A tyrosine on a helix of the target, a winged helix DNA-binding domain protein from Negativicutes, lies between the polar residues at one end of the binding site and a stretch of leucines at the other. A 63-residue minibinder covers this site with two helices. All structures and binding effects described here come from computational prediction, and none has been measured.

Target sequence: MITEVELYKALRKVPSGKENSRQRILIELYMRGQGASQKDLVNALDMRPATVSEQLDILIEQGYVTKHIDFMDKRVSIIGLTSKGEKLGKDLSSSYEDYLKHIFSELSDVEKDELFRLLQKLSK

Starting binder: IPKDPRRRRLWREHAEGEVMRLRAAIRAAERKLRAGEGMSAEIYRRLIRLLRAILRVAEEAAQ

Predicted starting complex, target first:
Amino acid sequence: MITEVELYKALRKVPSGKENSRQRILIELYMRGQGASQKDLVNALDMRPATVSEQLDILIEQGYVTKHIDFMDKRVSIIGLTSKGEKLGKDLSSSYEDYLKHIFSELSDVEKDELFRLLQKLSK
Amino acid sequence: IPKDPRRRRLWREHAEGEVMRLRAAIRAAERKLRAGEGMSAEIYRRLIRLLRAILRVAEEAAQ
């Protein structure tokens, strides 16, 4: 059976106009528990590199995120959370799981599986 | 829906993004239905019904 998280990931492949990319970055960094390369964030979030870079600059300015050049490979930026960023990322992550369970609550397990399959075809 | 105001705000933020995406998915499915592209018309109508069911819930959460 498809989980709510998997079903949401399929929905996310459908293009939308505007999206809260900052929330997604904070959740991803929190769930990792450690710093991530900017490339890792691009891949994990399935976002354009320019979008990730722009949103990281905003998060740094707001005091949620740090960015450091990896001294082992100067071509790599390591992205981490500040204490402020960890608190928000934790709150976002815990509320997000409950939220997803709620938003799909009117669909049966069979209907969730069907929706997942249909979304895969729509995004092609 | 959470009673705690802080969690309610977080849910609202999650829902705002989802409403936009769900509407976009419905529009994409409707466009393909009208153009006769891809899947059968009955399959697109079923997809739209499922998306509208979750859109209603997301819209309530966004308020």
């Amino acid at each position: 059976m498809i989980t709510e998280v998997e079903l949401y990931k399929a929905l996310r492949k459908v293009p939308s106009g505007k999206e809260n990319s900052r929330q997604r970055i904070l959740i991803e960094l929190y769930m990792r528990g450690q710093g991530a390369s900017q490339k890792d964030l691009v891949n994990a979030l399935d976002m354009r590199p320019a979008t990730v870079s722009e949103q990281l600059d905003i998060l740094i300015e707001q005091g949620y995120v740090t960015k450091h050049i990896d001294f082992m490979d100067k071509r790599v930026s390591i992205i981490g959370l500040t204490s402020k960023g960890e608190k928000l990322g934790k709150d976002l992550s815990s509320s997000y799981e409950d939220y997803l369970k709620h938003i799909f609550s009117e669909l049966s397990d069979v209907e969730k599986d069907e929706l997942f399959r249909l979304l895969q075809k729509l995004s092609k | 829906i959470p009673k705690d105001p802080r969690r309610r705000r977080l849910w609202r933020e999650h829902a705002e993004g989802e409403v936009m995406r769900l509407r976009a998915a419905i529009r994409a499915a409707e466009r393909k239905l009208r153009a006769g592209e891809g899947m059968s018309a009955e399959i697109y109508r079923r997809l739209i019904r499922l998306l509208r069911a979750i859109l209603r819930v997301a819209e309530e959460a966004a308020q």

Binder helix 1 meets that tyrosine, Y99, its neighbors, and target residues from Y8 to Q23. Helix 2 follows the target from H102 to L122. Each variant is made from, and compared with, the best design so far, and substitutions always refer to the binder.

## Variant 1: L47→M

What does L47→M do in helix 2, where the leucine rests against target L118 and L122? Predicted binding is essentially unchanged, and leucine stays. Methionine reaches the same target residues, so a flexible nonpolar side chain of similar size seems able to do the same job.

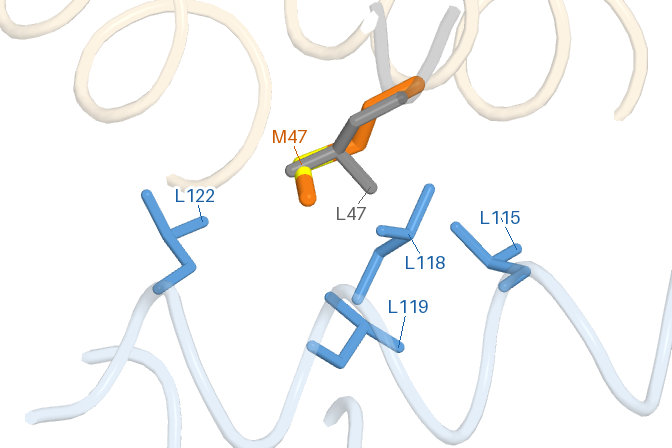
L47→M, with the old side chain in gray, the new one in orange, and target L115, L118, L119 and L122 in blue. Each close-up shows one of several predicted models, with close polar atoms joined by dashes; the text follows the consensus of the predictions, so the two can differ.

## Variant 2: L22→E

Binder L22, in helix 1, lies against target L11, so how does L22→E fare? Predicted affinity falls sharply, and the substitution is dropped. No reliable bound arrangement emerges. A likely reason is that glutamate must shed water to sit against a leucine, which offers its charge nothing in return.

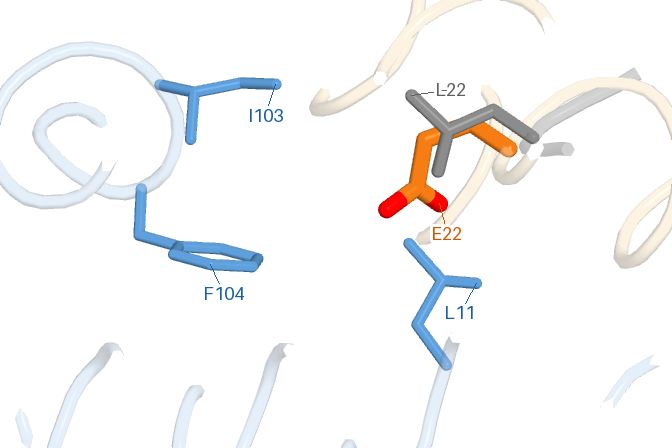
L22→E laid onto the earlier design's pose, with target L11, I103 and F104.

## Variant 3: R7→T

In helix 1, R7 hydrogen-bonds to target S94, touches S95 and forms a salt bridge with D98. What follows from R7→T? It is predicted to be tolerated, without a gain, so arginine remains. Threonine touches target L88 instead, while binder L10 shifts toward target Q23 and binder W11 toward target L92. These rearrangements may offset the lost polar contacts.

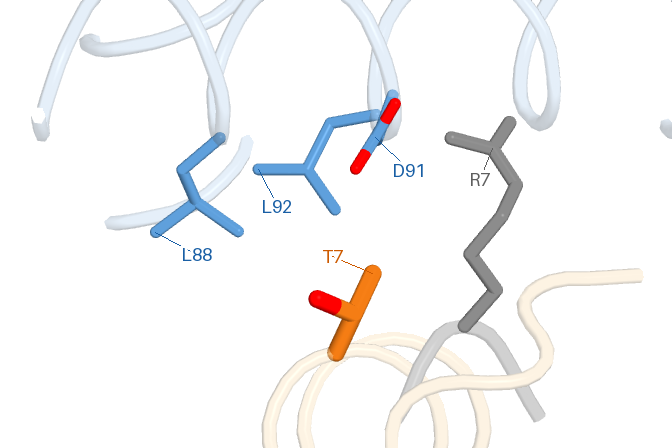
R7→T, with the old binder laid onto the new pose, beside target L88, D91 and L92.

## Variant 4: R7→E/E13→S

What happens when R7→E/E13→S reverses the charge facing target D98 and shortens the helix 1 residue that hydrogen-bonds to target Q23? Computed affinity holds about level, and neither substitution is kept. Serine preserves the bond to Q23, while the new glutamate sits near the like-charged D98. Water may screen that repulsion, although the two substitutions could also mask each other.

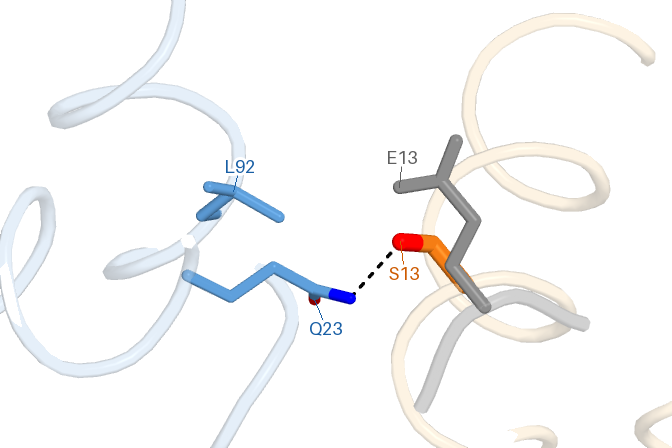
E13→S, with target Q23 and L92.

## Variant 5: G17→V

Binder G17, in helix 1, has no consistent contact with the target. How does G17→V compare? Predicted binding is improved, and this becomes the best design so far. Valine lies against K18 in a target loop, and binder R7 adds a salt bridge to target D91. The benefit may come from covering the nonpolar part of the lysine, from replacing a flexible glycine within a helix, or both.

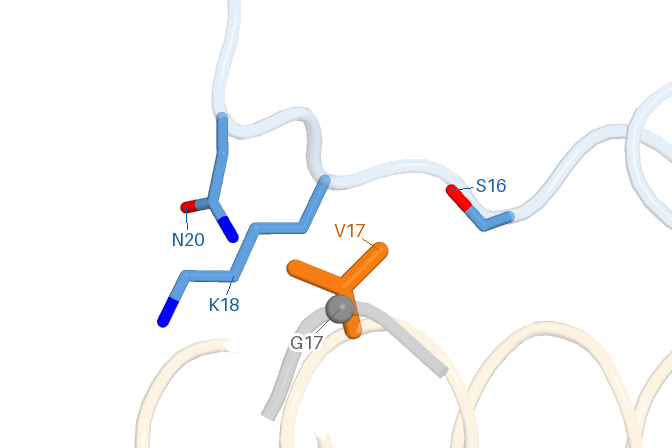
G17→V, with target S16, K18 and N20.

## Variant 6: L47→R

How does L47→R suit the place where leucine meets target L118 and L122? It is predicted to be severely damaging and is discarded. The binder can no longer be placed with confidence. Since methionine is accepted here, the probable difficulty is a bulky charged group among the target's leucines.

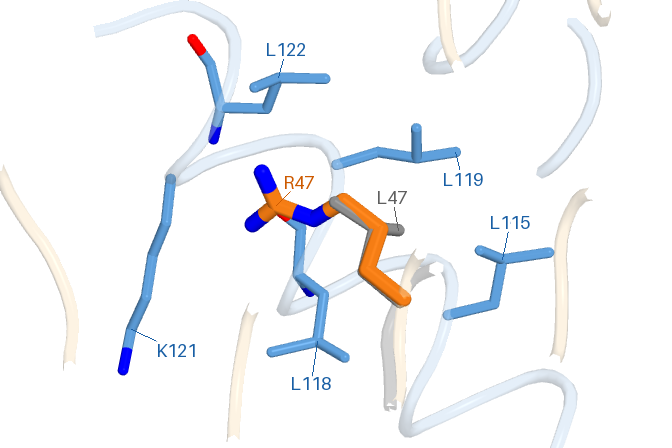
L47→R superimposed on the earlier design's pose, with target L115, L118, L119, K121 and L122.

## Variant 7: L51→F

Helix 2 also touches target L115 through L51. What is the effect of L51→F? Predicted binding is reduced, so leucine is retained. Phenylalanine keeps L115 and reaches target L119, while neighboring contacts shift: binder K32 leaves target L122, for example, and binder M39 meets it. The ring may disturb the local fit in this design, but the contacts alone do not explain the loss.

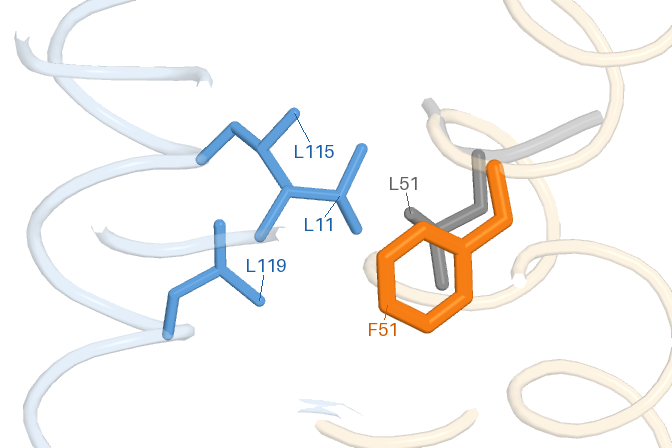
L51→F, with target L11, L115 and L119.

## Variant 8: A58→K

What does A58→K do late in helix 2, where alanine only grazes target Y99 and I103? It is computed to be highly unfavorable and is not kept. The model yields no dependable complex. Alanine probably occupies a tight, largely nonpolar space that cannot take a long charged side chain, so a light contact need not mean spare room.

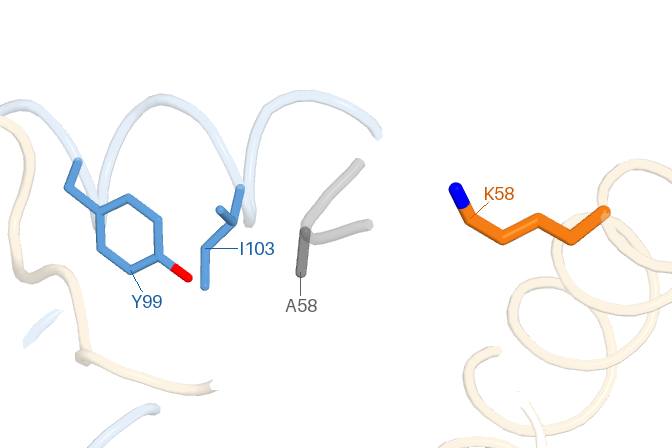
A58→K laid onto the earlier design's pose, with target Y99 and I103.

## Variant 9: M20→Q

From helix 1, M20 leans on target loop residues G17 and K18. Does M20→Q matter? Predicted affinity hardly moves, and methionine stays. Glutamine keeps the contact with K18 but not G17, which suggests that this position does not depend on a nonpolar side chain.

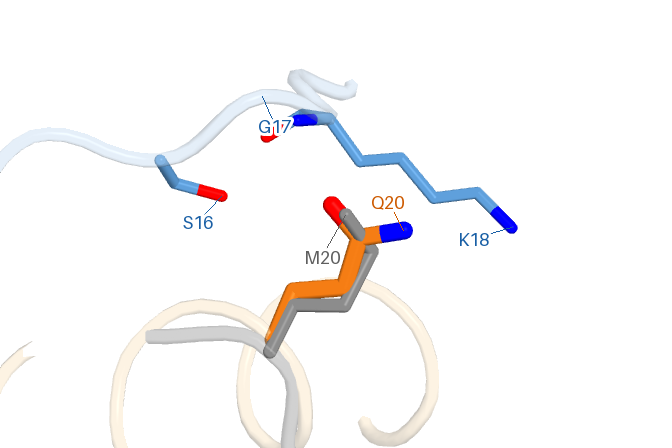
M20→Q, with target S16, G17 and K18.

## Variant 10: A61→I

Near the end of helix 2, A61 just brushes target Y99. What comes of A61→I? The substitution is computed to be neutral and is not carried forward. Isoleucine settles against target Y99 and H102, so there is room, but added contact at this end of the helix apparently counts for little.

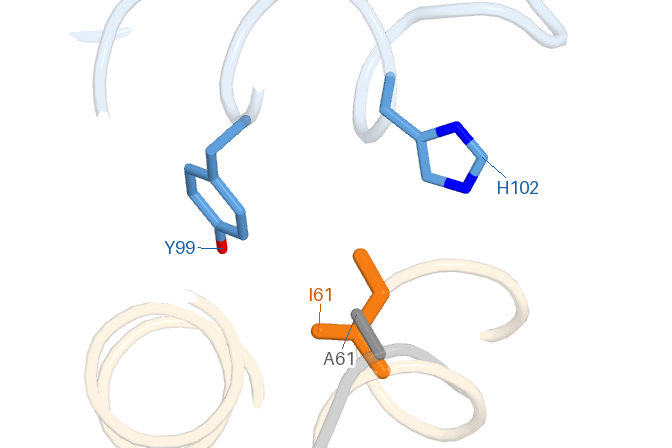
A61→I, with target Y99 and H102.

## Variant 11: V17→S/L50→R

Binder V17 touches target K18, and L50 in helix 2 lies against target E111, E114 and L115. How does V17→S/L50→R fare? The pair is predicted to impair binding greatly, and both substitutions are dropped. No trustworthy bound structure is obtained. Serine may give up valine's packing, and arginine may fit poorly beside L115 despite the nearby glutamates, but their effects cannot be separated here.

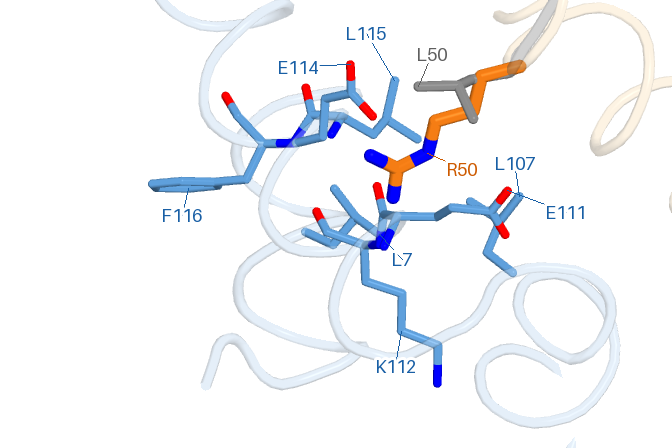
L50→R placed on the earlier design's pose, with target residues including L107, E111, E114 and L115.

## Variant 12: A28→I/I43→D

A28 in helix 1 has only a glancing contact with target L122, as does I43 in helix 2 with target L118. What does A28→I/I43→D bring? Predicted affinity rises, making this the best design so far. Isoleucine now packs against L122, while aspartate contacts L118 and forms a salt bridge with target K121. Binder K32 also gains a hydrogen bond to the backbone of L122. Fuller packing and charge pairing are both plausible causes, and neither substitution is tested alone.

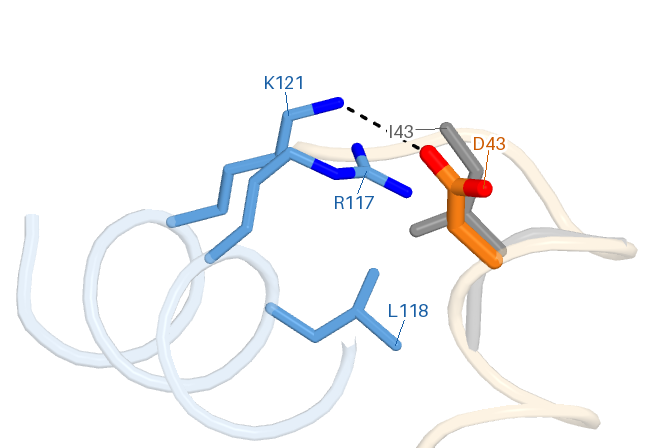
I43→D, with target R117, L118 and K121.

## Variant 13: L47→M/L51→F

With binder L47 now touching target L118, L119 and L122, and binder L51 still on target L115, what does L47→M/L51→F do? Predicted binding is about the same, and both leucines stay. Methionine contacts L118 and L122, and phenylalanine contacts L115 and L119. The penalty computed for L51→F in variant 7 is not evident. Flexible methionine may make room for the ring, though the intervening substitutions at binder positions 28 and 43 could also matter.

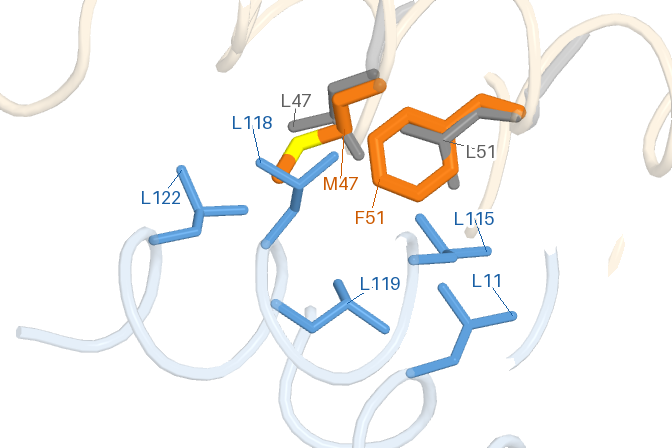
L47→M/L51→F, with target L11, L115, L118, L119 and L122.

## Variant 14: I54→V

I54 in helix 2 sits against target I103, F104 and L107. How does the site respond to I54→V? The smaller residue is predicted to be tolerated, with no advantage, so isoleucine is retained. Valine reaches the same partners, probably because it keeps the branched, nonpolar shape.

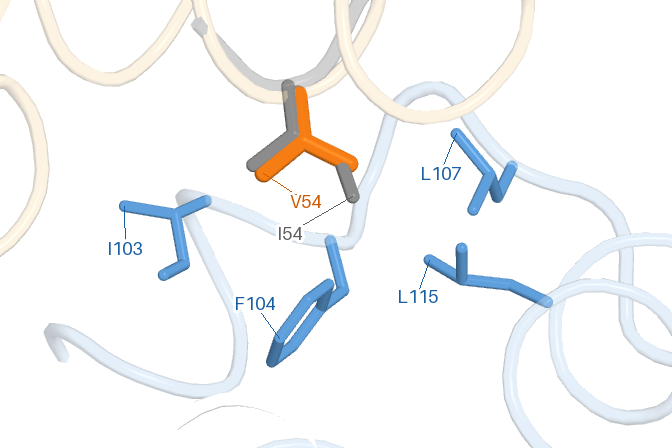
I54→V, with target I103, F104, L107 and L115.

## Variant 15: I1→T

What is the effect of I1→T at the binder's nonhelical tip, where isoleucine scarcely reaches target H102? Computed binding shows no real change, and the substitution is left behind. Threonine's contact with H102 is just as faint, suggesting that this position contributes little to the interface.

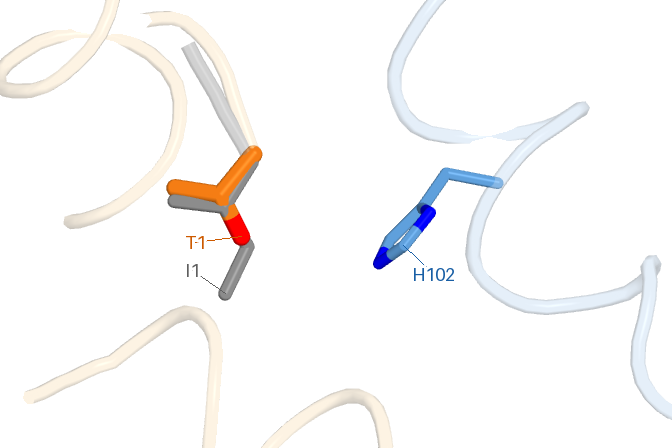
I1→T, with target H102.

## Variant 16: E18→S

Binder E18, in the middle of helix 1, rests against target Y8 and Y99. What follows from E18→S? It is computed to be favorable and gives the new best design so far. Serine still touches both tyrosines and adds a hydrogen bond to Y99, while contacts elsewhere along helix 1 shift. A small neutral hydroxyl probably suits this aromatic setting better than a carboxylate, which is costly to withdraw from water.

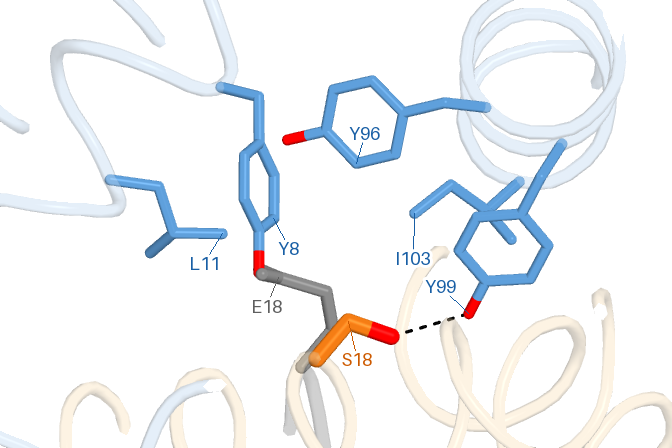
E18→S, with target Y8, L11, Y96, Y99 and I103.

## Variant 17: L50→Y

Binder L50 now contacts target L107, E111, E114 and L115. How does L50→Y compare? Predicted affinity is much as before, so leucine stays. Tyrosine keeps those partners, reaches target L118 and hydrogen-bonds to E114, but binder L51 loses its contact with L115. The gains and the loss may cancel.

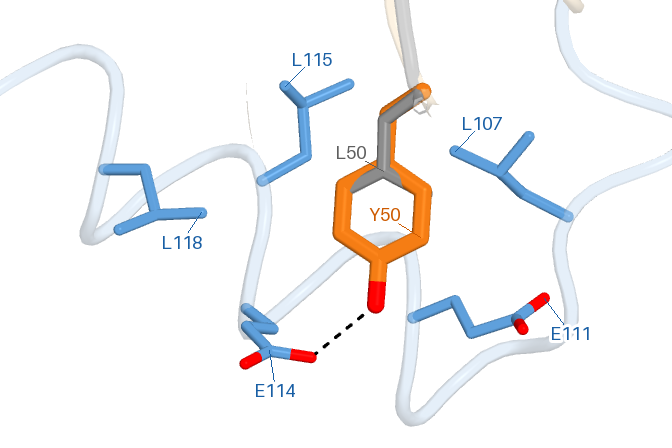
L50→Y, with target L107, E111, E114, L115 and L118.

## Variant 18: I54→F

What happens when I54→F puts a ring where isoleucine meets target I103, F104 and L107? Predicted binding is greatly reduced, and the substitution is rejected. Phenylalanine keeps I103 and F104 but loses L107. On the other helix, binder V17 loses touch with target E19, and binder S18 trades packing against target Y8 for a hydrogen bond. Since valine is accepted at position 54, the likely problem is an oversized ring that changes how the binder sits.

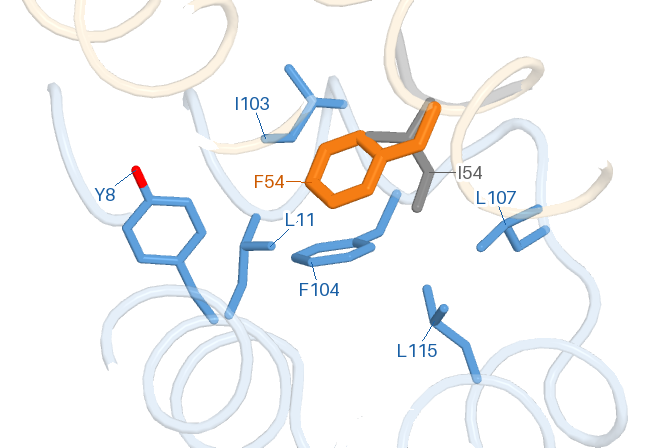
I54→F, with target Y8, L11, I103, F104, L107 and L115.

## What this target wants from a binder

The best design overall is variant 16, which carries G17→V/E18→S/A28→I/I43→D. Its predicted binding is greatly improved over the start, and its interface is modelled with confidence.

Final binder: IPKDPRRRRLWREHAEVSVMRLRAAIRIAERKLRAGEGMSAEDYRRLIRLLRAILRVAEEAAQ

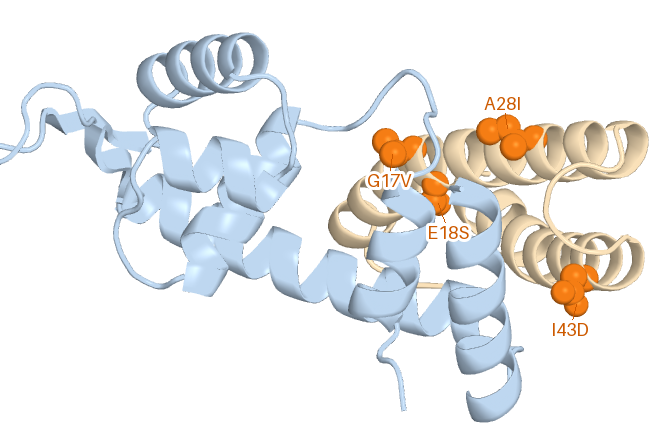
The final complex, with the target in pale blue, the binder in pale orange and the side chains that differ from the start as orange spheres.

The predictions favor a nonpolar core, with binder L22 against target L11, binder L47, L50 and L51 along the target helix bearing L115, L118 and L122, and binder I54 against target I103, F104 and L107. Medium-sized aliphatic side chains suit this core. Methionine is acceptable at 47, tyrosine at 50 and valine at 54, while phenylalanine at 51 depends on its surroundings and brings no predicted gain.

Around the core, they favor valine at binder position 17 beside the target loop, serine at 18 between target Y8 and Y99, and the combination of isoleucine at 28 and aspartate at 43 near target L122 and K121. Binder W11, H14 and R21 also line the modelled interface, though no variant tests them. The substitutions tried at binder positions 1, 7, 13, 20 and 61 make little computed difference.

Above all, the predictions argue against charged side chains facing the target's nonpolar surface, as with glutamate at binder position 22, arginine at 47 or lysine at 58, and against a bulky ring at 54.